# Reading an antibody interface on a STAS/SEC14 domain

How does an antibody grip a surface that mixes greasy side chains with charged ones? Nonpolar groups favor burial, while buried charges need polar partners to replace the water they lose. This problem arises on our target, a STAS/SEC14 domain-containing protein from Roseimicrobium.

Target: MQCPALEHGELAFNATRAFYRPRGIISPCLLVDLLCYVLQDVRARGRKEVLLNLTGISGFDSPDAEFRRWAVKRWARAANGEMRVALVLNPEYICPERSGMVTAAQEGLHAHVTSDEHEALEWLDVWRSML

Starting antibody Fv: VH: EVKLEESGGGLVQPGGSMKLSCAASGFNINDYAMNWVRQSPEKGLEWVAEISKRPFYTAIYYAESVKERFTILRDDSKSSVYLQMNSLRAEDTGIYYCSREKYGDDGFTPLGMDVWGAGTTVTVSS VL: DIQMTQSPTSLSASVGETVTITCRTSENIDNRLTWYQQKQGKSPQVLVYNADTLADGVPSRFSGSGSGTQYSLKINSLQPEDFGTYYCQHNKQLPLTFGGGTKLEIK

Co-folded model of the target and the binder:
Amino acid sequence: MQCPALEHGELAFNATRAFYRPRGIISPCLLVDLLCYVLQDVRARGRKEVLLNLTGISGFDSPDAEFRRWAVKRWARAANGEMRVALVLNPEYICPERSGMVTAAQEGLHAHVTSDEHEALEWLDVWRSML
Amino acid sequence: EVKLEESGGGLVQPGGSMKLSCAASGFNINDYAMNWVRQSPEKGLEWVAEISKRPFYTAIYYAESVKERFTILRDDSKSSVYLQMNSLRAEDTGIYYCSREKYGDDGFTPLGMDVWGAGTTVTVSS
Amino acid sequence: DIQMTQSPTSLSASVGETVTITCRTSENIDNRLTWYQQKQGKSPQVLVYNADTLADGVPSRFSGSGSGTQYSLKINSLQPEDFGTYYCQHNKQLPLTFGGGTKLEIK
């Protein structure tokens, strides 16, 4: 039995932020764990901003609100209140109720969800200008 | 039972190359971040490079002083980590240690290096 | 890079004395500090994680403390096996950096 291979996007850095744009098929639980590692690695490199573009990821239906809350709590712990996380998703994965964003606020995770990478980058730029 | 053993050090001229090896026993190196740290009388302890296996990528980091000259590698089938050193300079002289990073209860927050090898000496001299 | 400044650079003390070694950091490291002991001719061995948590097997005469940018390692009632060099290291971010070391010698 051969597991589907996730095509690796490299974790890339410029002077101020990190970028991760993976492609492939992944289970939702494994994706949550993967992003915890990404956040840890970004923090280890001294970056406070990360763009996570998951528009190339597939293999599961849009998660329910309970799963989204669980995932956000995990990511909030990994980010440790030190990061701004811009998340780019295909529109079908963006919860109309924005339950993940409510949980992020409650857990101290500074995050933004959008379907447009340009908008995500602009959100990170605004945050940095407030330093 | 948990052990790291470095090898491959020696004398090399400036501009030369050398490959260090670190053999691990008693644990699975895929579960840990592995580091190279060097020591000299002039600079003391200096972190050099780190390699960690992630589910879908390998995290690799270098100190700025060695970036683009050194390459850290792993071979899981041999339970080994390597350091390929090119364009060596006098300031690269020192004892090179391989070490294992300990994680906290969350499984991903590093705490410090809990296992060290005995070191292998690299001397860059004309 | 986070600068780690240890003091004193060297220290002479007698068996039975109590000594304190300090480590100052150029920025807040949120207690992400590790202490190592290195005996002559040996590799470093971890003593303390997270500023104040003793590693397994480390005698209780060692204790770590501090927060923010100031940290200390205290050794109560020195024993002959405690002489050597002590290093601090931060785990806040890469690059990992070490203090310059404190050599503890018998008086």
């Amino acid at each position: 039995m051969q597991c589907p291979a996730l095509e690796h996007g490299e974790l890339a850095f410029n002077a101020t932020r990190a970028f991760y744009r993976p492609r492939g098929i992944i289970s939702p639980c494994l994706l949550v764990d993967l992003l915890c590692y990404v956040l840890q690695d970004v923090r280890a490199r001294g970056r406070k901003e990360v763009l996570l573009n998951l528009t190339g990821i597939s293999g599961f239906d849009s998660p329910d609100a309970e799963f989204r809350r669980w995932a956000v709590k995990r990511w909030a712990r990994a980010a440790n209140g030190e990061m701004r996380v811009a998340l780019v998703l295909n529109p079908e994965y963006i919860c109309p109720e924005r339950s993940g964003m409510v949980t992020a606020a409650q857990e101290g995770l500074h995050a933004h969800v959008t379907s447009d990478e340009h908008e995500a980058l602009e959100w990170l730029d605004v945050w940095r200008s407030m330093l | 039972e948990v052990k790291l053993e470095e090898s491959g050090g020696g004398l090399v001229q400036p501009g030369g190359s050398m490959k260090l090896s670190c053999a691990a026993s008693g644990f699975n190196i895929n579960d840990y971040a592995m580091n190279w740290v060097r020591q000299s009388p002039e600079k003391g302890l200096e972190w050099v490079a780190e390699i960690s296996k992630r589910p879908f990528y390998t995290a690799i980091y270098y100190a700025e002083s060695v970036k683009e000259r050194f390459t850290i590698l792993r071979d899981d089938s041999k339970s080994s980590v390597y350091l390929q050193m090119n364009s060596l300079r006098a300031e690269d002289t020192g004892i090179y240690y391989c070490s294992r990073e300990k994680y906290g209860d969350d499984g991903f927050t590093p705490l410090g290096m809990d296992v060290w090898g005995a070191g292998t000496t690299v001397t860059v001299s004309s | 890079d986070i600068q780690m400044t240890q003091s004193p650079t060297s220290l002479s003390a007698s068996v039975g004395e109590t000594v304190t070694i300090t480590c100052r950091t150029s920025e807040n490291i949120d207690n992400r500090l590790t202490w190592y002991q290195q005996k002559q001719g040996k590799s470093p061995q971890v003593l303390v994680y997270n500023a104040d948590t003793l590693a397994d097997g480390v005698p209780s005469r060692f204790s770590g403390s501090g927060s923010g940018t100031q940290y200390s390692l205290k050794i109560n009632s020195l024993q002959p096996e405690d002489f050597g060099t002590y290093y601090c290291q931060h785990n806040k971010q890469l690059p990992l950096t070490f203090g310059g070391g404190t050599k503890l010698e018998i008086k």

Every structure and effect described here comes from computational prediction, and none is measured. Antibody residues carry HC (heavy chain) or LC (light chain), while unprefixed residues belong to the target. Numbering is sequential along each chain.

Initially, CDR-H2 lies against a target helix bearing L30, L34, Y37, V38 and D41, with CDR-H3 and CDR-L3 alongside. Each mutant is made from and compared with the incumbent, the best design so far.

## HC R54G, F56L, Y57N and LC D30W

Does binding rise after these substitutions? No, it is predicted to fall.

In the incumbent, HC R54 forms a salt bridge with D41, HC F56 rests on H8, I26, L30 and L34, and HC Y57 lies against L11, Y20, L34 and V38 while hydrogen bonding to D41. The mutant has no reliable pose. Removing a charge and both rings from CDR-H2 probably costs more than any relief from moving LC D30's charge away from E82.

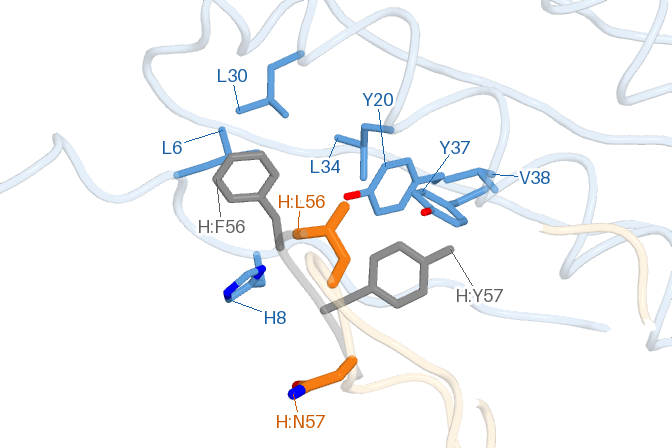
HC F56L and Y57N are overlaid on the incumbent's pose near Y20, L30 and L34, with old side chains gray, new ones orange and target residues blue. Only one of the repeated predictions is pictured each time, with dashes for its possible hydrogen bonds; the description keeps to bonds found in a majority of the models.

## LC D30E

Is it true that LC D30E would impair recognition? No, predicted recognition stays steady.

In CDR-L1, LC D30 sits near the similarly charged E82, whereas the longer glutamate only grazes N80. Elsewhere, HC D106 gains a salt bridge with R77 and HC Y57 loses contact with L34. The incumbent stays.

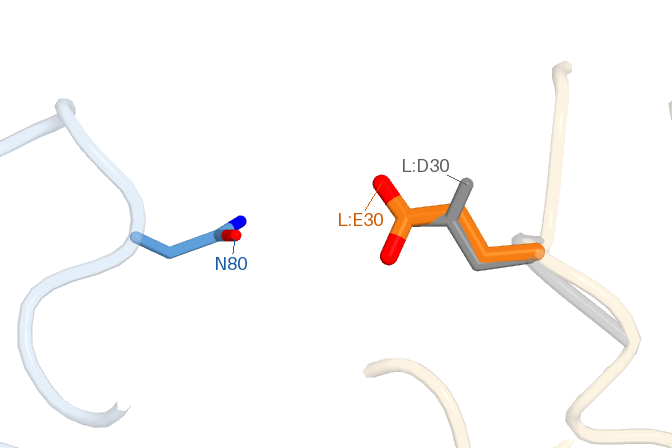
LC D30E is shown near N80, with the incumbent overlaid on the mutant's pose.

## HC A59N, F108H and LC D30N, R32G

Should this mutant be considered a downgrade? Yes, it is a predicted downgrade.

Neutralizing LC D30 and LC R32 removes like charges near E82 and R43, and HC A59 hardly reaches D41. However, HC F108 in CDR-H3 nestles against Y37, Q40 and A78, where a smaller, more polar histidine may serve poorly. No dependable pose emerges, and the blame cannot be divided.

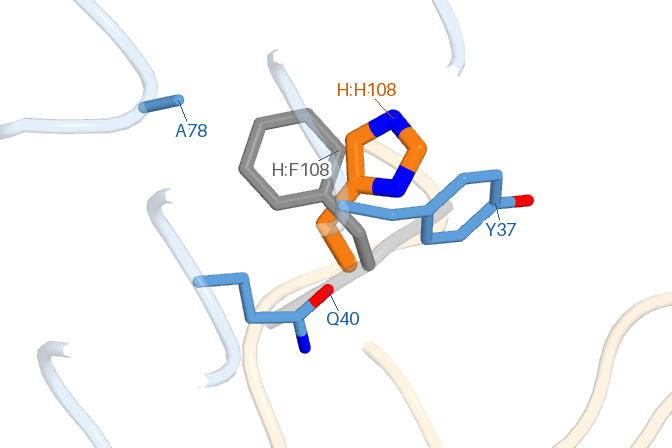
HC F108H is overlaid on the incumbent's pose beside Y37, Q40 and A78.

## LC L94Y

In which direction does LC L94Y push binding? Downward, according to the prediction.

LC L94, in CDR-L3, rests against A44 near the end of the helix. With tyrosine there, the antibody finds no convincing placement. This spot may have room for an aliphatic side chain but not a long, rigid ring.

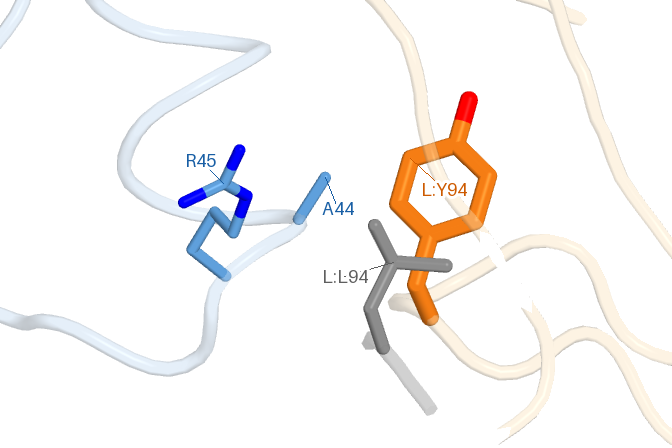
LC L94Y is shown beside A44 and R45.

## HC P55L

Does HC P55L improve complementarity? Yes, predicted binding improves, and this mutant becomes the incumbent.

HC P55 touches L30 and Y37, yet the leucine makes no lasting contact. Instead the pose shifts: HC T58 forms a backbone hydrogen bond with L11 on a target strand, HC E50 pairs with R45, and HC F56 trades I26 for Y37. HC R54 lets go of Y37 and D41. Proline restricts the backbone, so removing it plausibly lets CDR-H2 settle against the strand.

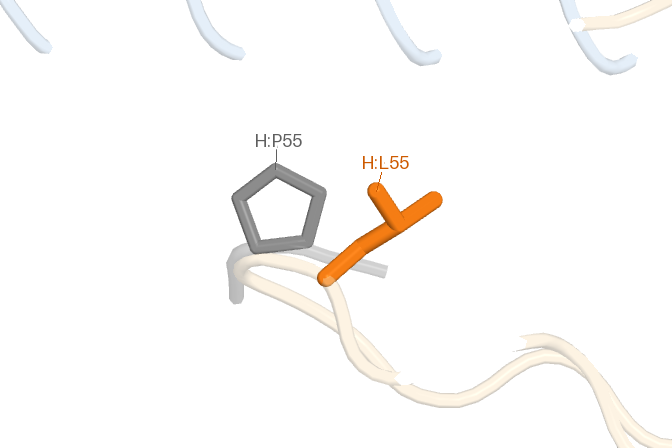
HC P55L is shown with the previous incumbent overlaid on the new pose and no target residue close enough to draw.

## HC A33P, F56L, Y57E, T58N

Does binding rise with this combination? No, it is predicted to fall sharply.

HC Y57 covers nonpolar residues and hydrogen bonds to D41, so a glutamate would bring negative charge to both a greasy patch and another acid. The mutant also shrinks HC F56, alters the strand-pairing HC T58 and puts proline in CDR-H1 near R45. Any of these could contribute to its lack of a reliable pose.

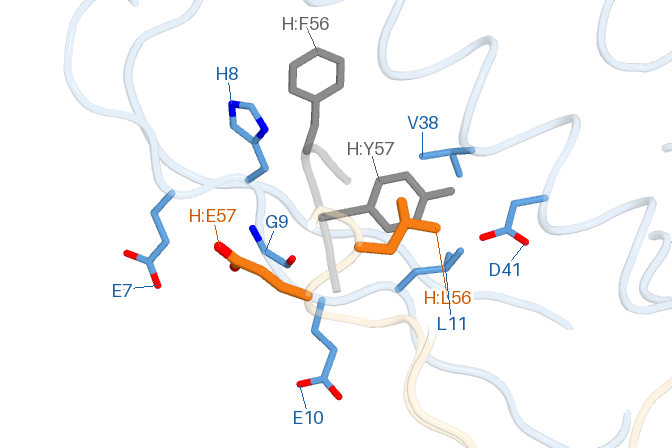
HC Y57E and F56L are overlaid on the incumbent's pose near E10, L11, V38 and D41.

## HC F56D, Y57R, T109K and LC K92L

Would these substitutions impair recognition? Yes, predicted recognition suffers badly.

Arginine might seem a partner for D41, but HC F56 and HC Y57 mostly cover hydrophobic surface, including L30, L34 and V38. Burying charges there is probably costly, and the placement becomes uncertain. HC T109 and LC K92 only brush the target around A44, making them less likely culprits.

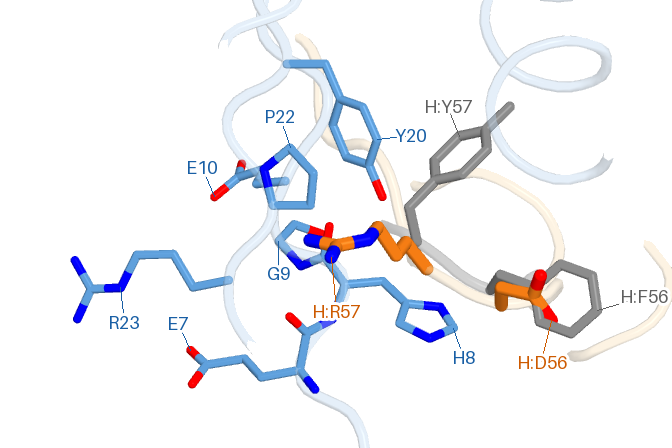
HC Y57R and F56D are overlaid on the incumbent's pose near H8, E10 and Y20.

## HC F56W, Y57A, T109G and LC L94M

Is this mutant a step down from the incumbent? Yes, a steep one in the prediction.

No charges are added, yet no trustworthy pose results. Alanine leaves the space of HC Y57 unfilled, and a larger ring next door evidently does not rescue this combination. HC T109 has little contact to lose, but methionine could disturb LC L94, which now lies against R45 and hydrogen bonds through its backbone to R45 and R47.

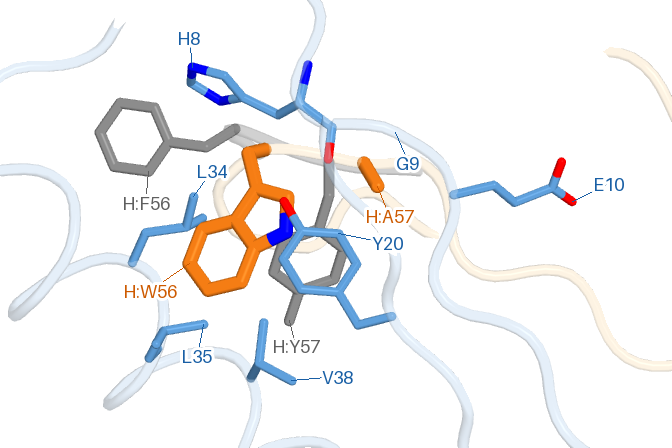
HC F56W and Y57A are overlaid on the incumbent's pose near Y20, L34 and V38.

## HC L55I, Y103E, P110S and LC L94I

Which way do these substitutions push binding? Upward in the prediction, and all are carried forward.

In CDR-H3, HC Y103E gives up a hydrogen bond to R45 and HC P110S gives up packing against it, while framework residue HC Y61 gains a hydrogen bond to that arginine. LC I94 keeps the leucine's contacts with R45 and R47, and HC I55 stays disengaged. The surroundings of R45 are rearranged, but this mutant cannot show which substitution helps.

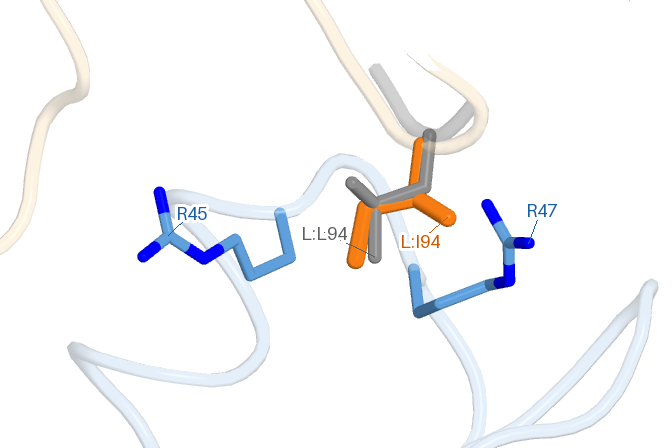
LC L94I is shown beside R45 and R47.

## HC F56L, Y57H, T58A, F108W

Does this set improve the fit? No, predicted binding worsens greatly.

In the incumbent, HC F56 touches C3, P4, L30 and L34, HC T58 pairs its backbone with G9 and L11, and HC F108 rests on Y37, Q40 and D41. All change alongside HC Y57, and no credible pose remains. Histidine is aromatic and can hydrogen bond, but may be too short to reach D41 as tyrosine does.

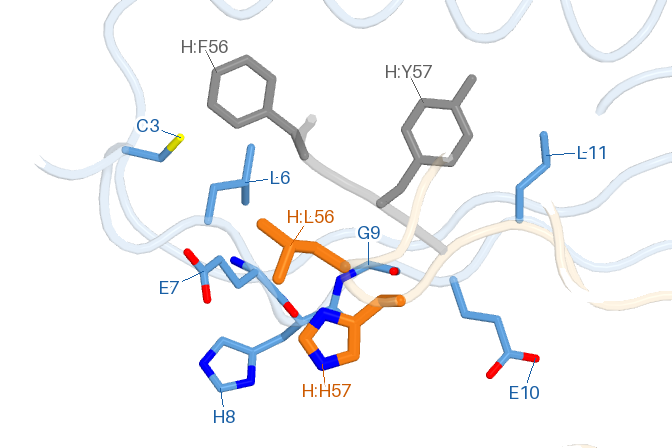
HC Y57H and F56L are overlaid on the incumbent's pose near L6, H8 and L11.

## HC R54Y, E101Y, S110L and LC I94V

Does binding rise after these replacements? No, it is predicted to drop steeply.

HC R54, paired with D41 again, and HC E101, paired with R45, become tyrosines without stable contacts. HC L110 merely grazes Q40, and LC V94 bonds to the backbone of A44 instead of R45 and R47.

As the pose shifts, HC E50 loses R45 and HC Y57 leaves L11 and Y20. New contacts from HC K53 to Y37 and HC I55 to L34 apparently cannot compensate.

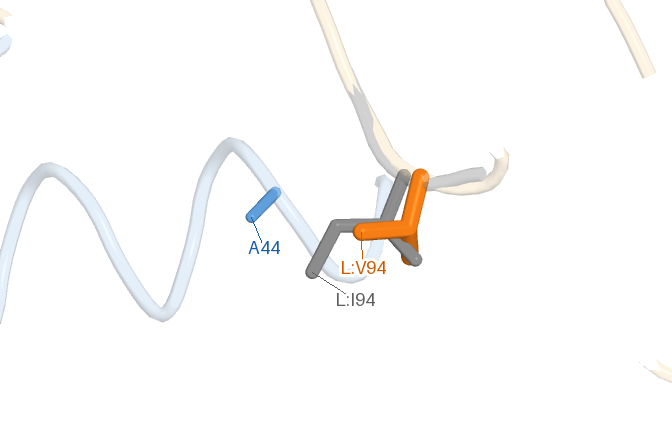
LC I94V is shown near A44, with the incumbent overlaid on the mutant's pose.

## HC I55Y

Is it true that HC I55Y would harm recognition? No, predicted recognition holds about level, and isoleucine stays.

Neither side chain keeps a steady hold on the target. This fits the idea that the earlier gain here comes from removing proline.

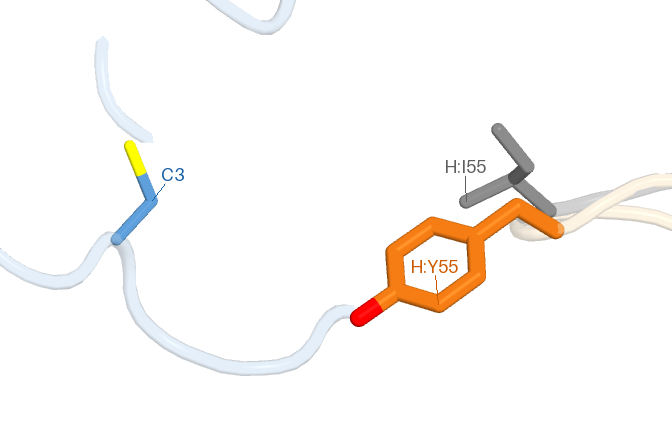
HC I55Y is shown near C3.

## HC T58D

Should HC T58D count as a downgrade? Yes, a large predicted downgrade.

HC T58 bonds to G9 and L11 through backbone atoms, which aspartate also has, yet the mutant cannot be placed reliably. Threonine's branched side chain favors an extended backbone, and aspartate does so much less. Its charge may also be unwelcome near E7 and E10.

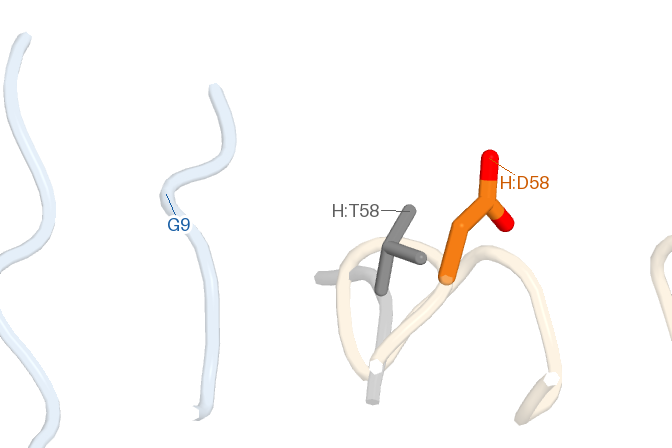
HC T58D is shown near G9.

## HC E50D

In which direction does HC E50D move binding? Strongly upward in the prediction, making this the new incumbent.

HC E50, at the base of CDR-H2, forms a salt bridge with R45, which the shorter aspartate scarcely reaches. HC Y61 also loses its hydrogen bond and packing with R45. These losses do not explain the gain, though a shorter acid might leave the arginine more room to settle.

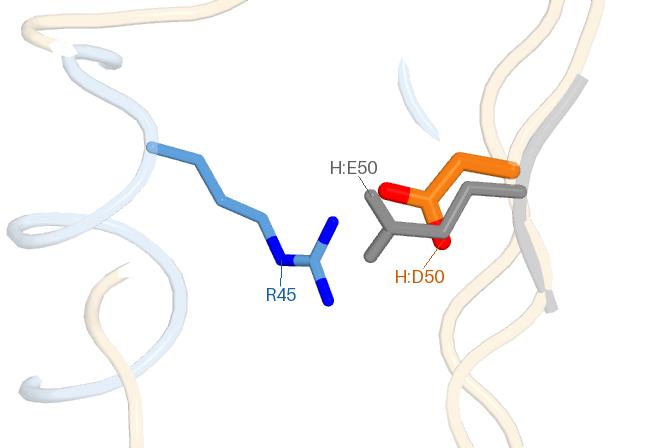
HC E50D is shown beside R45.

## LC I94L

Does LC I94L improve complementarity? No, predicted binding worsens.

Both isomers touch F13 and R45 and make backbone hydrogen bonds with R45 and R47, but only isoleucine also packs against R47. Branching nearer the backbone seems to suit this spot, which suggests that LC L94I contributes to the earlier combined gain.

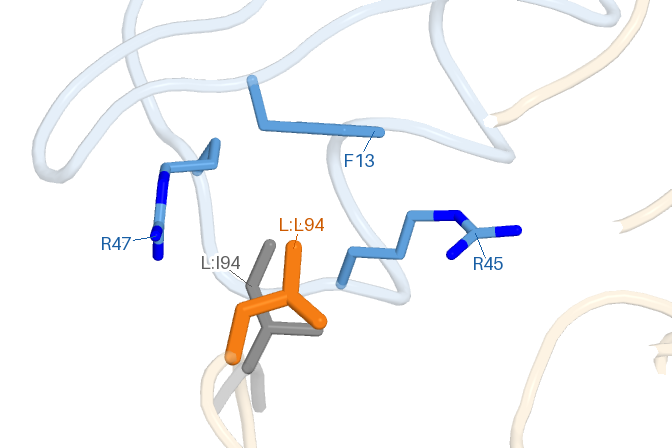
LC I94L is shown beside F13, R45 and R47.

## HC Y57F

Does binding rise after HC Y57F? No, it is predicted to fall sharply.

Phenylalanine keeps the ring that lies against L11, Y20, L34 and V38, but lacks the hydroxyl that bonds to D41. That deletion alone leaves no reliable pose. The hydroxyl probably anchors the ring and satisfies a partly buried acid.

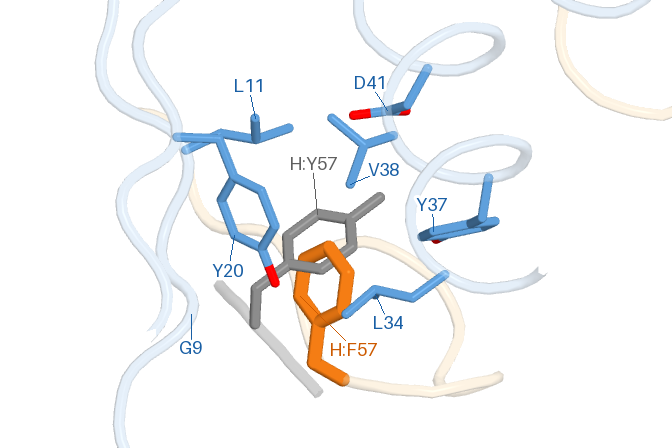
HC Y57F is shown among L11, Y20, L34, V38 and D41.

## What this target wants

The best design carries HC E50D, P55I, Y103E, P110S and LC L94I. It has a confidently modelled interface and is predicted to bind far better than the start.

Final antibody Fv: VH: EVKLEESGGGLVQPGGSMKLSCAASGFNINDYAMNWVRQSPEKGLEWVADISKRIFYTAIYYAESVKERFTILRDDSKSSVYLQMNSLRAEDTGIYYCSREKEGDDGFTSLGMDVWGAGTTVTVSS VL: DIQMTQSPTSLSASVGETVTITCRTSENIDNRLTWYQQKQGKSPQVLVYNADTLADGVPSRFSGSGSGTQYSLKINSLQPEDFGTYYCQHNKQIPLTFGGGTKLEIK

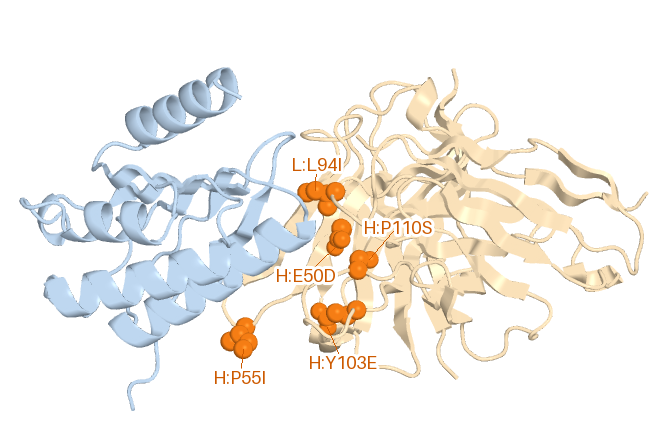
The final complex is shown with the target pale blue, the antibody pale orange and side chains that differ from the start as orange spheres.

The predictions favor a binder that grips the helix while pairing with the neighboring strand. HC Y57 supplies a ring for the hydrophobic patch and a hydroxyl for D41. HC T58 and HC I60 make backbone bonds along G9 to L11, with threonine preferred over aspartate at HC 58. Near R45, the predictions favor a short acid at HC 50 and isoleucine at LC 94.

HC F56 on L6 and L34, HC F108 on Y37, Q40 and D41, and HC R54 paired with D41 look worth keeping, although none is tested alone. HC 55 accepts varied side chains but fares less well with proline.

The predictions discourage charges on the hydrophobic patch, tyrosine at LC 94 and any of the tested replacements for HC Y57, even phenylalanine.